# Reading a nanobody interface on flagellar FliJ

A lone methionine, set among charged, polar and aliphatic side chains, marked the helical site on the flagellar FliJ protein of Pseudomonadota where a nanobody was modelled. All structures and binding verdicts here came from computation, not measurement.

Target sequence: MKTLQSLYKIATKKVEESQEEIAKIVDVMQQMDDRERKLLNQIDYEYGNATSQSDALLYSFAGKFSEKSKDEIEDIKKARVDAKKILAEKREKLRVRFAEQKRYEILIERKRLEFKKSEQKKEQAELDELSSVRHILSEADS

Starting nanobody: EVQLVESGGGLVQAGGSLRLSCVASGITSSLRNMAWYRQPPGNERDWVATIILDLTIYADSVKGRFTVSRDNAKNTLYLQMNSLEPEDTATYYCWDRSRDIWGQGTLVTVSS

Predicted structure:
Amino acid sequence: MKTLQSLYKIATKKVEESQEEIAKIVDVMQQMDDRERKLLNQIDYEYGNATSQSDALLYSFAGKFSEKSKDEIEDIKKARVDAKKILAEKREKLRVRFAEQKRYEILIERKRLEFKKSEQKKEQAELDELSSVRHILSEADS
Amino acid sequence: EVQLVESGGGLVQAGGSLRLSCVASGITSSLRNMAWYRQPPGNERDWVATIILDLTIYADSVKGRFTVSRDNAKNTLYLQMNSLEPEDTATYYCWDRSRDIWGQGTLVTVSS
């Protein structure tokens, strides 16, 4: 039969696993944002370069790059929507796992307090018995 | 004109392995946002795995047994299926989520 501490350790490991999953998704979403930003900046750069040099071949390159980059940006936008849905699902799973971990934490603290209370009762009973012995001895000397 | 064609299905013994392929044809495809689904006989389609850029995510029922990979040079998405069980019997589909295009499917039958 598993101890309460063992159940808490299992719940903690599940929380850590969910946190790792969430971190990976957040990292991928950051990569999506970075890639989109880089593509947009590079489109602007290629048109600016073509304009500054008044070069027909550079305009043609900039146009082709822009069309290909727009396709990638559209894919990124759709992937971001899906990643947000997955992230929301994983965050809800984490919330459930945190709740379970917290329940075990509360039970462990309750048992700790009950033990402390039991030890205080033992100490008080020993002090009461000692006082009774001292009283008896005091009466015998009178 | 993007078309997805799955292949690699067949009959396999329990505990065996199969590798499914999903080839994109008709245009250069990035295969950046793709998924594998399966439809067991007489049941609804079930999600199997998703690949979004560098992120791969699996249904709990296949995690650790199935692996998705991508070969951009061949415009091909793979599903490596190991430790197959009869419950994995289904028609397997790939889905290009960006374009909302499905393949026709490939049947996998796992015998006991």

Numbering ran sequentially along each chain, without an antibody scheme. Every replacement was made in the nanobody, on the best design so far, called the incumbent.

## Trial 1

In Ile57→Trp/Ser98→Lys, the CDR2 isoleucine had rested against target Ile86, and the CDR3 serine's backbone had hydrogen-bonded to target Lys78. The variant lost predicted affinity. No reliable pose emerged, though added bulk, or a positive charge beside Lys78, may have interfered.

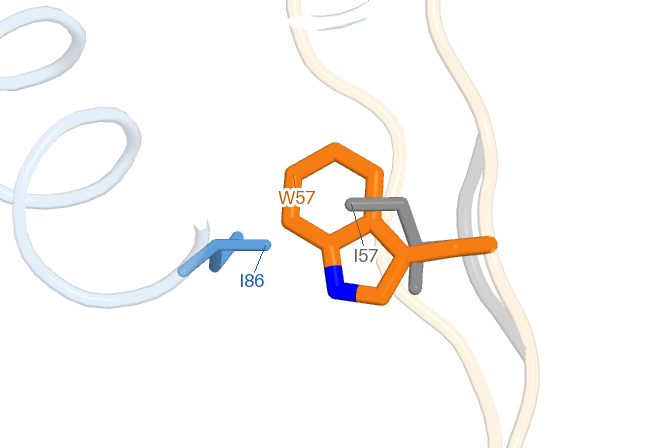
Ile57→Trp laid onto the earlier pose near target Ile86, with the old side chain gray, the new one orange and target residues blue. The close-ups each come from a single predicted structure, whose polar contacts are dashed; the description keeps to bonds found in a majority of the models.

## Trial 2

Ile52→Arg/Asp54→Leu altered CDR2, where the isoleucine had packed against target Ala79 and Asp82 and the aspartate had grazed target Gln31. The incumbent remained the better predicted binder. The variant could not be placed confidently; a long, charged arginine perhaps suited the surface around Ala79 poorly.

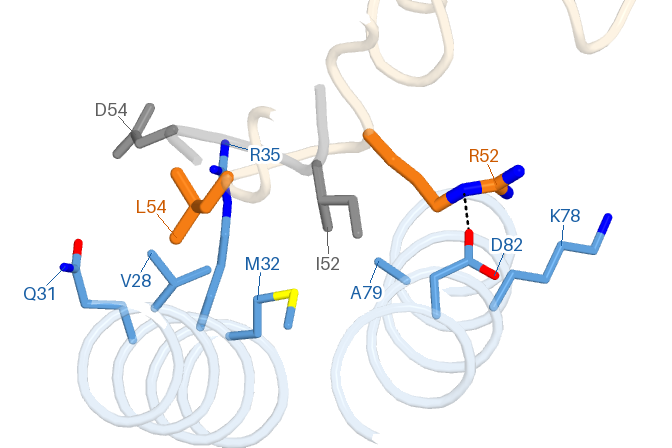
Ile52→Arg/Asp54→Leu with target Gln31, Ala79 and Asp82.

## Trial 3

Ser30→Arg/Ser98→Asp replaced two serines, the first hydrogen-bonded from CDR1 to target Asp75, the second through its backbone to target Lys78. The verdict for predicted binding was impairment. The pose was uncertain, but a new carboxylate near Asp75 could have been repelled.

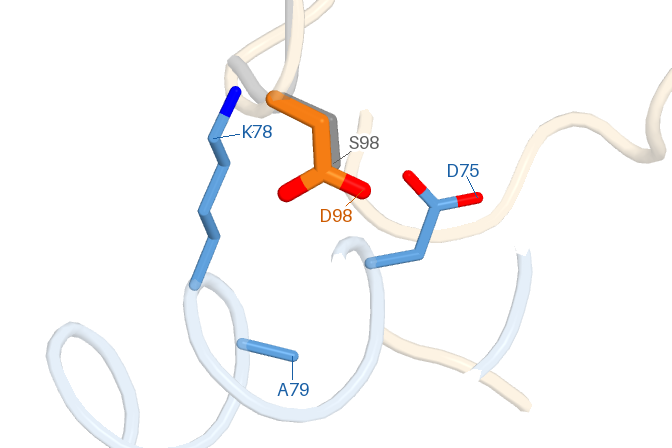
Ser98→Asp laid onto the earlier pose near target Asp75 and Lys78.

## Trial 4

Ile52→Phe/Ser98→Val revisited the isoleucine lying on target Ala79 and Asp82 and the serine bonded to target Lys78. The modelled consequence for complex formation was a loss. No dependable pose resulted. Both new side chains were larger, so crowding was one possible cause.

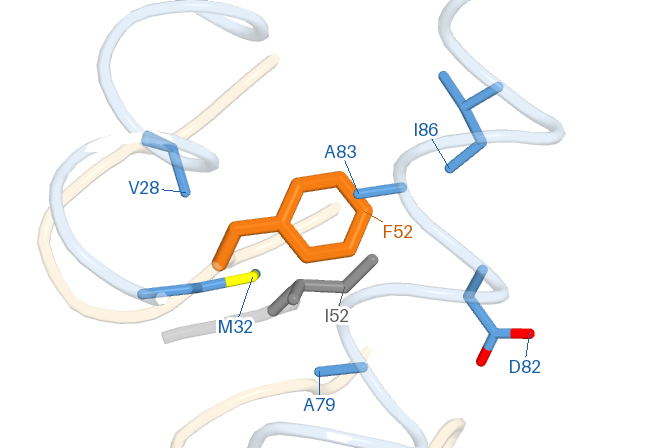
Ile52→Phe among target Met32, Ala79, Asp82 and Ala83.

## Trial 5

Ser29→Asn/Leu53→Tyr changed a CDR1 serine without a steady contact and a CDR2 leucine lying against target Met32. Predicted affinity rose, and the variant became the incumbent.

Tyr53 still packed on Met32, Asn29 found no steady partner, and the nanobody's Arg32 lost its salt bridge to target Asp75. Aromatic rings often pair well with methionine sulfur, which may have helped, although neither replacement was tested alone.

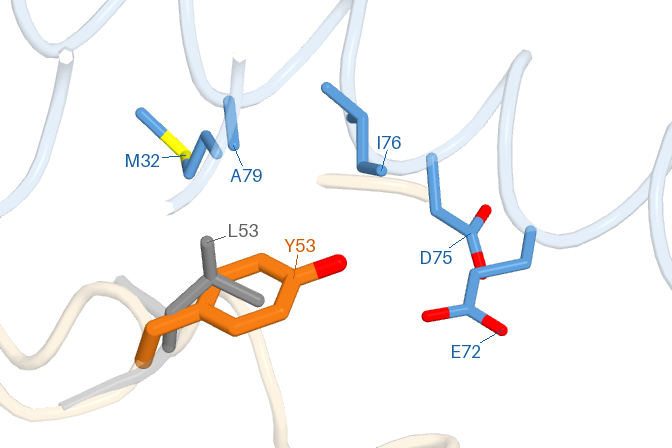
Leu53→Tyr with target Met32, Ile76 and Ala79.

## Trial 6

In Asn33→Tyr/Ser98→Trp, the CDR1 asparagine had packed on target Ala79 and hydrogen-bonded to target Asp82, while the serine had engaged target Lys78. The incumbent was predicted to be by far the better binder. The variant had no trustworthy pose, possibly because two large rings could not fit where small polar residues had approached the helix.

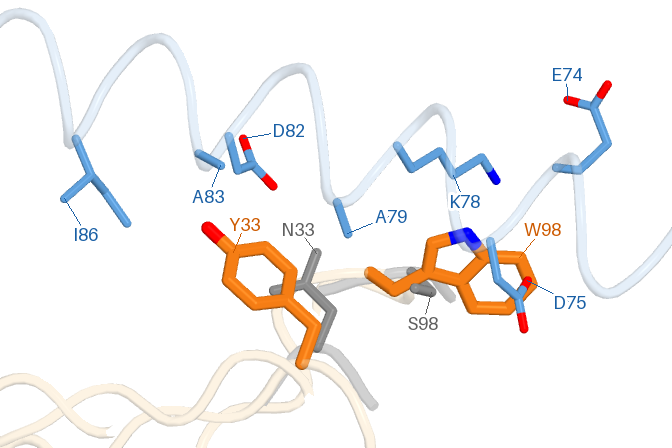
Asn33→Tyr/Ser98→Trp beside target Lys78, Ala79 and Asp82.

## Trial 7

Leu55→Gly/Ser98→Lys replaced the CDR2 leucine covering target Ile25 and Val28, along with the serine next to target Lys78. The computed verdict for binding was severe impairment, and no pose was convincing. Glycine offered no side chain to cover that hydrophobic patch, but Lys98, which had also featured in the loss of trial 1, may have contributed.

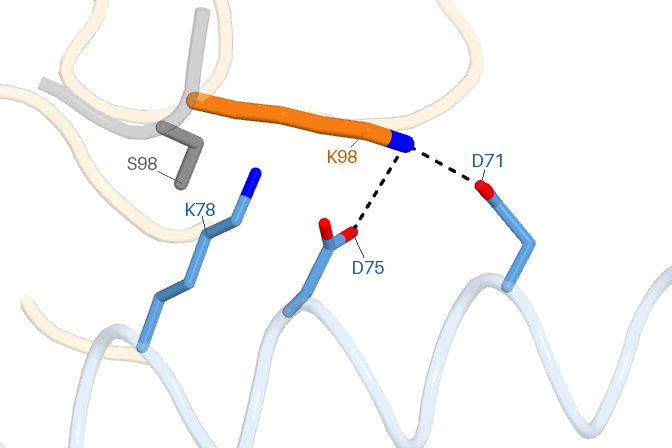
Ser98→Lys near target Asp71, Asp75 and Lys78.

## Trial 8

Asn33→Tyr/Ile52→Val changed the asparagine touching target Ala79 and Asp82 and the isoleucine now resting on target Asp82 and Ala83. Complex formation suffered a large predicted loss, without a credible pose. Tyr33 had now accompanied two large losses, suggesting a poor fit for its ring, though its partner replacements could not be cleared.

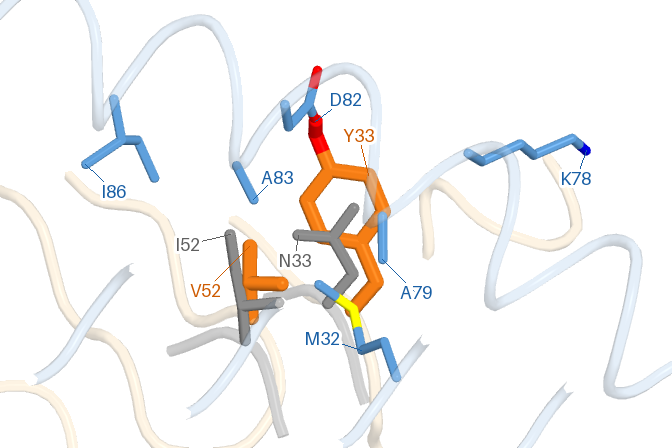
Asn33→Tyr/Ile52→Val with target Ala79, Asp82 and Ala83.

## Trial 9

Asn33→Gly/Tyr53→Val shrank both the asparagine bonded to target Asp82 and the tyrosine on target Met32. Predicted affinity fell steeply. The variant's placement was unreliable, but glycine lacked the hydrogen-bonding amide, and valine may have been too short to cover the methionine.

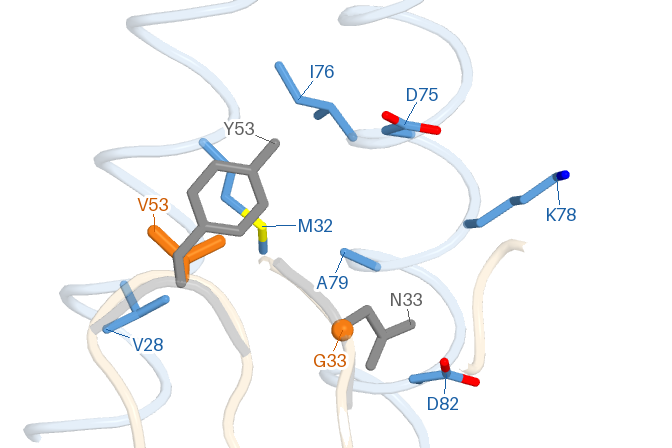
Asn33→Gly/Tyr53→Val laid onto the earlier pose near target Met32, Ala79 and Asp82.

## Trial 10

In Arg32→Ser/Ile57→Val, the CDR1 arginine had packed against and salt-bridged to target Glu72, and the isoleucine had touched target Ile86. The variant outperformed the incumbent as a predicted binder and took its place.

Ser32 made no steady contact, while Val57 kept the packing on Ile86. These contacts did not explain the gain, though they suggested that the salt bridge was dispensable. Exposed ion pairs often contribute little because water competes for both partners.

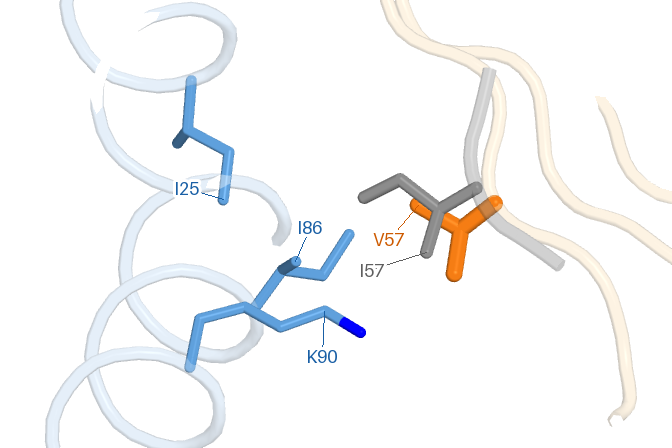
Ile57→Val with target Ile25, Ile86 and Lys90.

## Trial 11

Tyr53→Arg/Arg99→Glu replaced the ring on target Met32 and a CDR3 arginine salt-bridged to target Asp75. The verdict for modelled binding was heavy impairment. No pose could be trusted, but both changes were chemically suspect: Glu99 could repel Asp75, and Arg53 brought positive charge toward target Arg35.

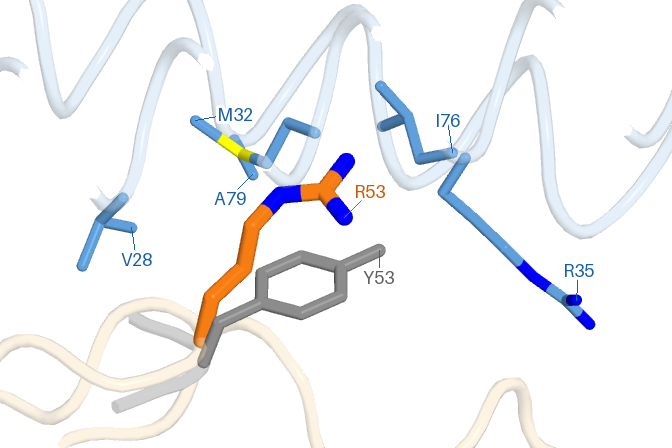
Tyr53→Arg laid onto the earlier pose near target Met32 and Arg35.

## Trial 12

Ser30→Gly/Tyr53→Leu changed a serine that by then had no steady contact and returned the tyrosine on target Met32 to leucine. The computed consequence for complex formation was a large loss.

Leu53 packed on target Val28 and Met32, and Gly30 had no steady partner, so the contacts did not account for the drop. Together with trial 5, it hinted at a preference for a ring at position 53, although glycine might also have loosened CDR1.

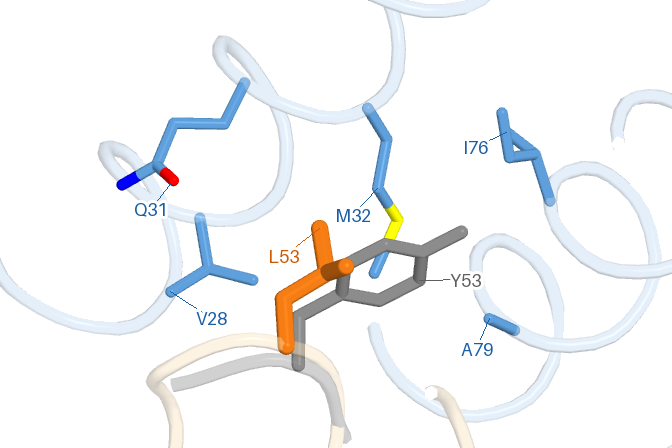
Tyr53→Leu with target Val28 and Met32.

## Trial 13

In Ser32→Trp/Asp54→Asn, the serine had lacked a steady contact and the aspartate had only brushed target Val28 and Gln31. The variant gained predicted affinity and became the incumbent.

Trp32 packed against target Glu72, Asp75 and Ile76, hydrogen-bonding to Glu72 and, through its backbone, to Asp75. Asn54 hydrogen-bonded to Gln31. Nearby, the nanobody's Asn29 gained hydrogen bonds to Glu72 and the backbone of target Lys68, and Ser30 settled against Glu72.

An indole offers a broad nonpolar face and a hydrogen-bond donor, which plausibly suited this mix of acidic and hydrophobic residues. The neutral amide at 54, able to donate as well as accept, may have shared the credit.

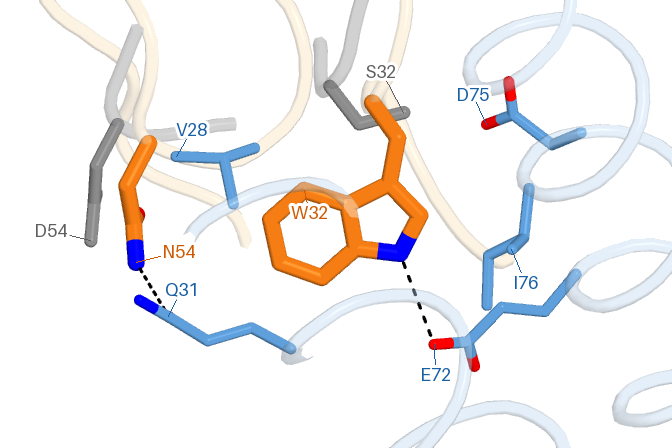
Ser32→Trp/Asp54→Asn with target Gln31, Glu72, Asp75 and Ile76.

## Trial 14

Asn54→Tyr/Arg99→Lys replaced the asparagine bonded to target Gln31 and the arginine that salt-bridged to target Asp71 and Asp75 while packing on the latter. The incumbent stayed ahead as a predicted binder.

Tyr54 merely skimmed target Val28 and Gln31, and Lys99 kept both salt bridges but not the packing. The nanobody's Thr28 reached target Lys68, but Asn29 lost both hydrogen bonds and Trp32 its backbone bond. Retaining the charge apparently could not offset these losses.

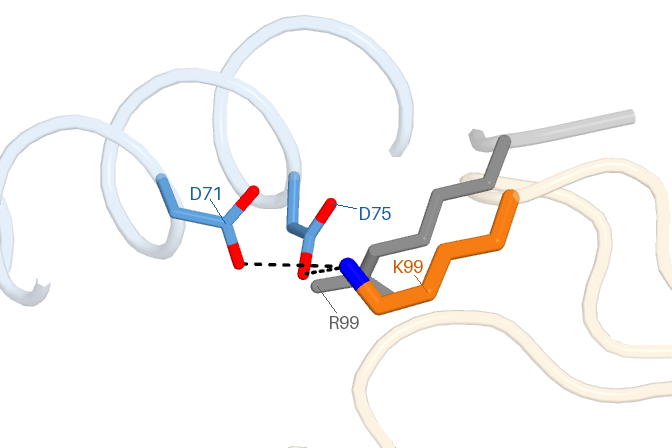
Arg99→Lys beside target Asp71 and Asp75.

## Trial 15

Ile27→Leu/Tyr53→Trp changed a CDR1 isoleucine with no steady contact and the tyrosine now lying across target Gln31, Met32 and Arg35. The verdict for predicted binding was essentially no change, so the incumbent was kept.

Leu27 found no steady partner. Trp53 retained the packing, added target Val28 and hydrogen-bonded to Gln31, while the nanobody's Asn29 and Asn54 lost their hydrogen bonds. Gains and losses may have cancelled.

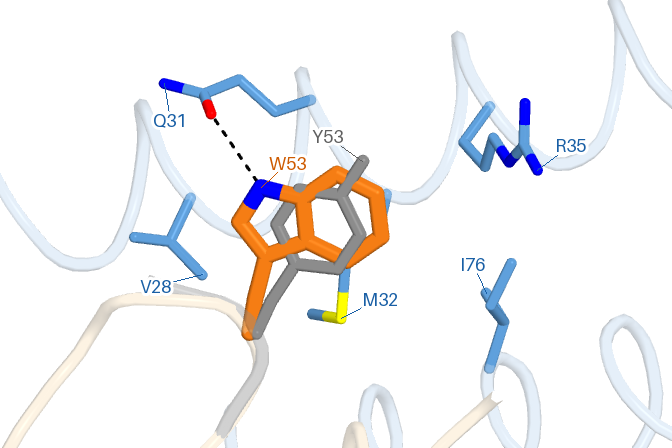
Tyr53→Trp with target Val28, Gln31, Met32 and Arg35.

## Trial 16

Ile27→Val/Ser30→Arg replaced the same isoleucine and a serine that now packed on target Glu72 and hydrogen-bonded to target Asp75. For complex formation, the predicted result was a loss.

Val27 made no steady contact. Arg30 packed on and salt-bridged to Glu72, and the nanobody's Tyr53 reached target Val28. However, the bond from position 30 to Asp75 disappeared, along with both Asn29 hydrogen bonds and the Trp32 backbone bond. The long side chain may have disturbed the CDR1 network.

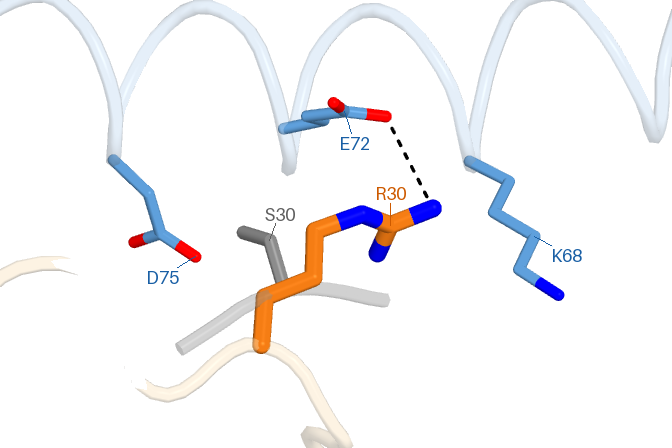
Ser30→Arg near target Lys68, Glu72 and Asp75.

## The resulting design

The best design came from trial 13. It carried Ser29→Asn/Arg32→Trp/Leu53→Tyr/Asp54→Asn/Ile57→Val, had a confidently modelled interface, and was predicted to bind far better than the starting nanobody.

Final nanobody: EVQLVESGGGLVQAGGSLRLSCVASGITNSLWNMAWYRQPPGNERDWVATIIYNLTVYADSVKGRFTVSRDNAKNTLYLQMNSLEPEDTATYYCWDRSRDIWGQGTLVTVSS

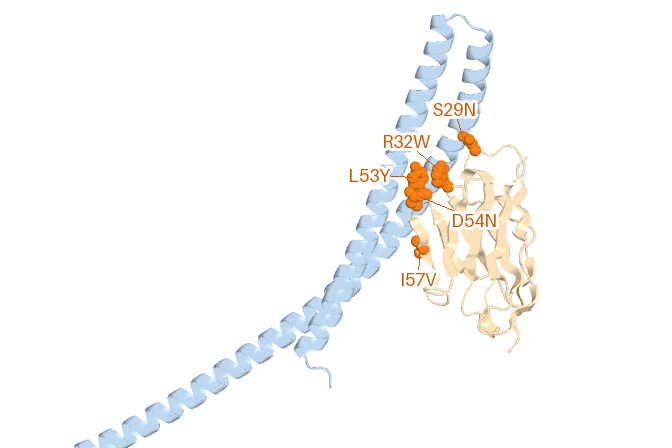
The whole final complex, with the target pale blue, the nanobody pale orange and side chains differing from the start as orange spheres.

## What the target wanted

Because replacements came in pairs, preferences at single positions remained inferences. In CDR1, the predictions favored tryptophan at 32 against target Glu72, Asp75 and Ile76, with compact polar residues at 29, 30 and 33 supplying hydrogen bonds from target Lys68 to Asp82.

In CDR2, they favored an aromatic ring at 53 over target Met32 and an amide at 54 beside target Gln31. Aliphatic side chains completed the surface: Ile52 on target Ala79 and Ala83, Leu55 on target Ile25 and Val28, and Val57 on target Ile86.

In CDR3, the favored design kept Ser98 close to target Asp75 and Lys78, with Arg99 paired to target Asp71 and Asp75. Arg97, never varied, salt-bridged to target Asp82.

The predictions argued against larger residues at 30, 33, 52 and 98, tryptophan at 57, glycine at 30, 33 or 55, and acidic replacements near target Asp75. Overall, they favored close packing and an intact hydrogen-bond network over additional salt bridges.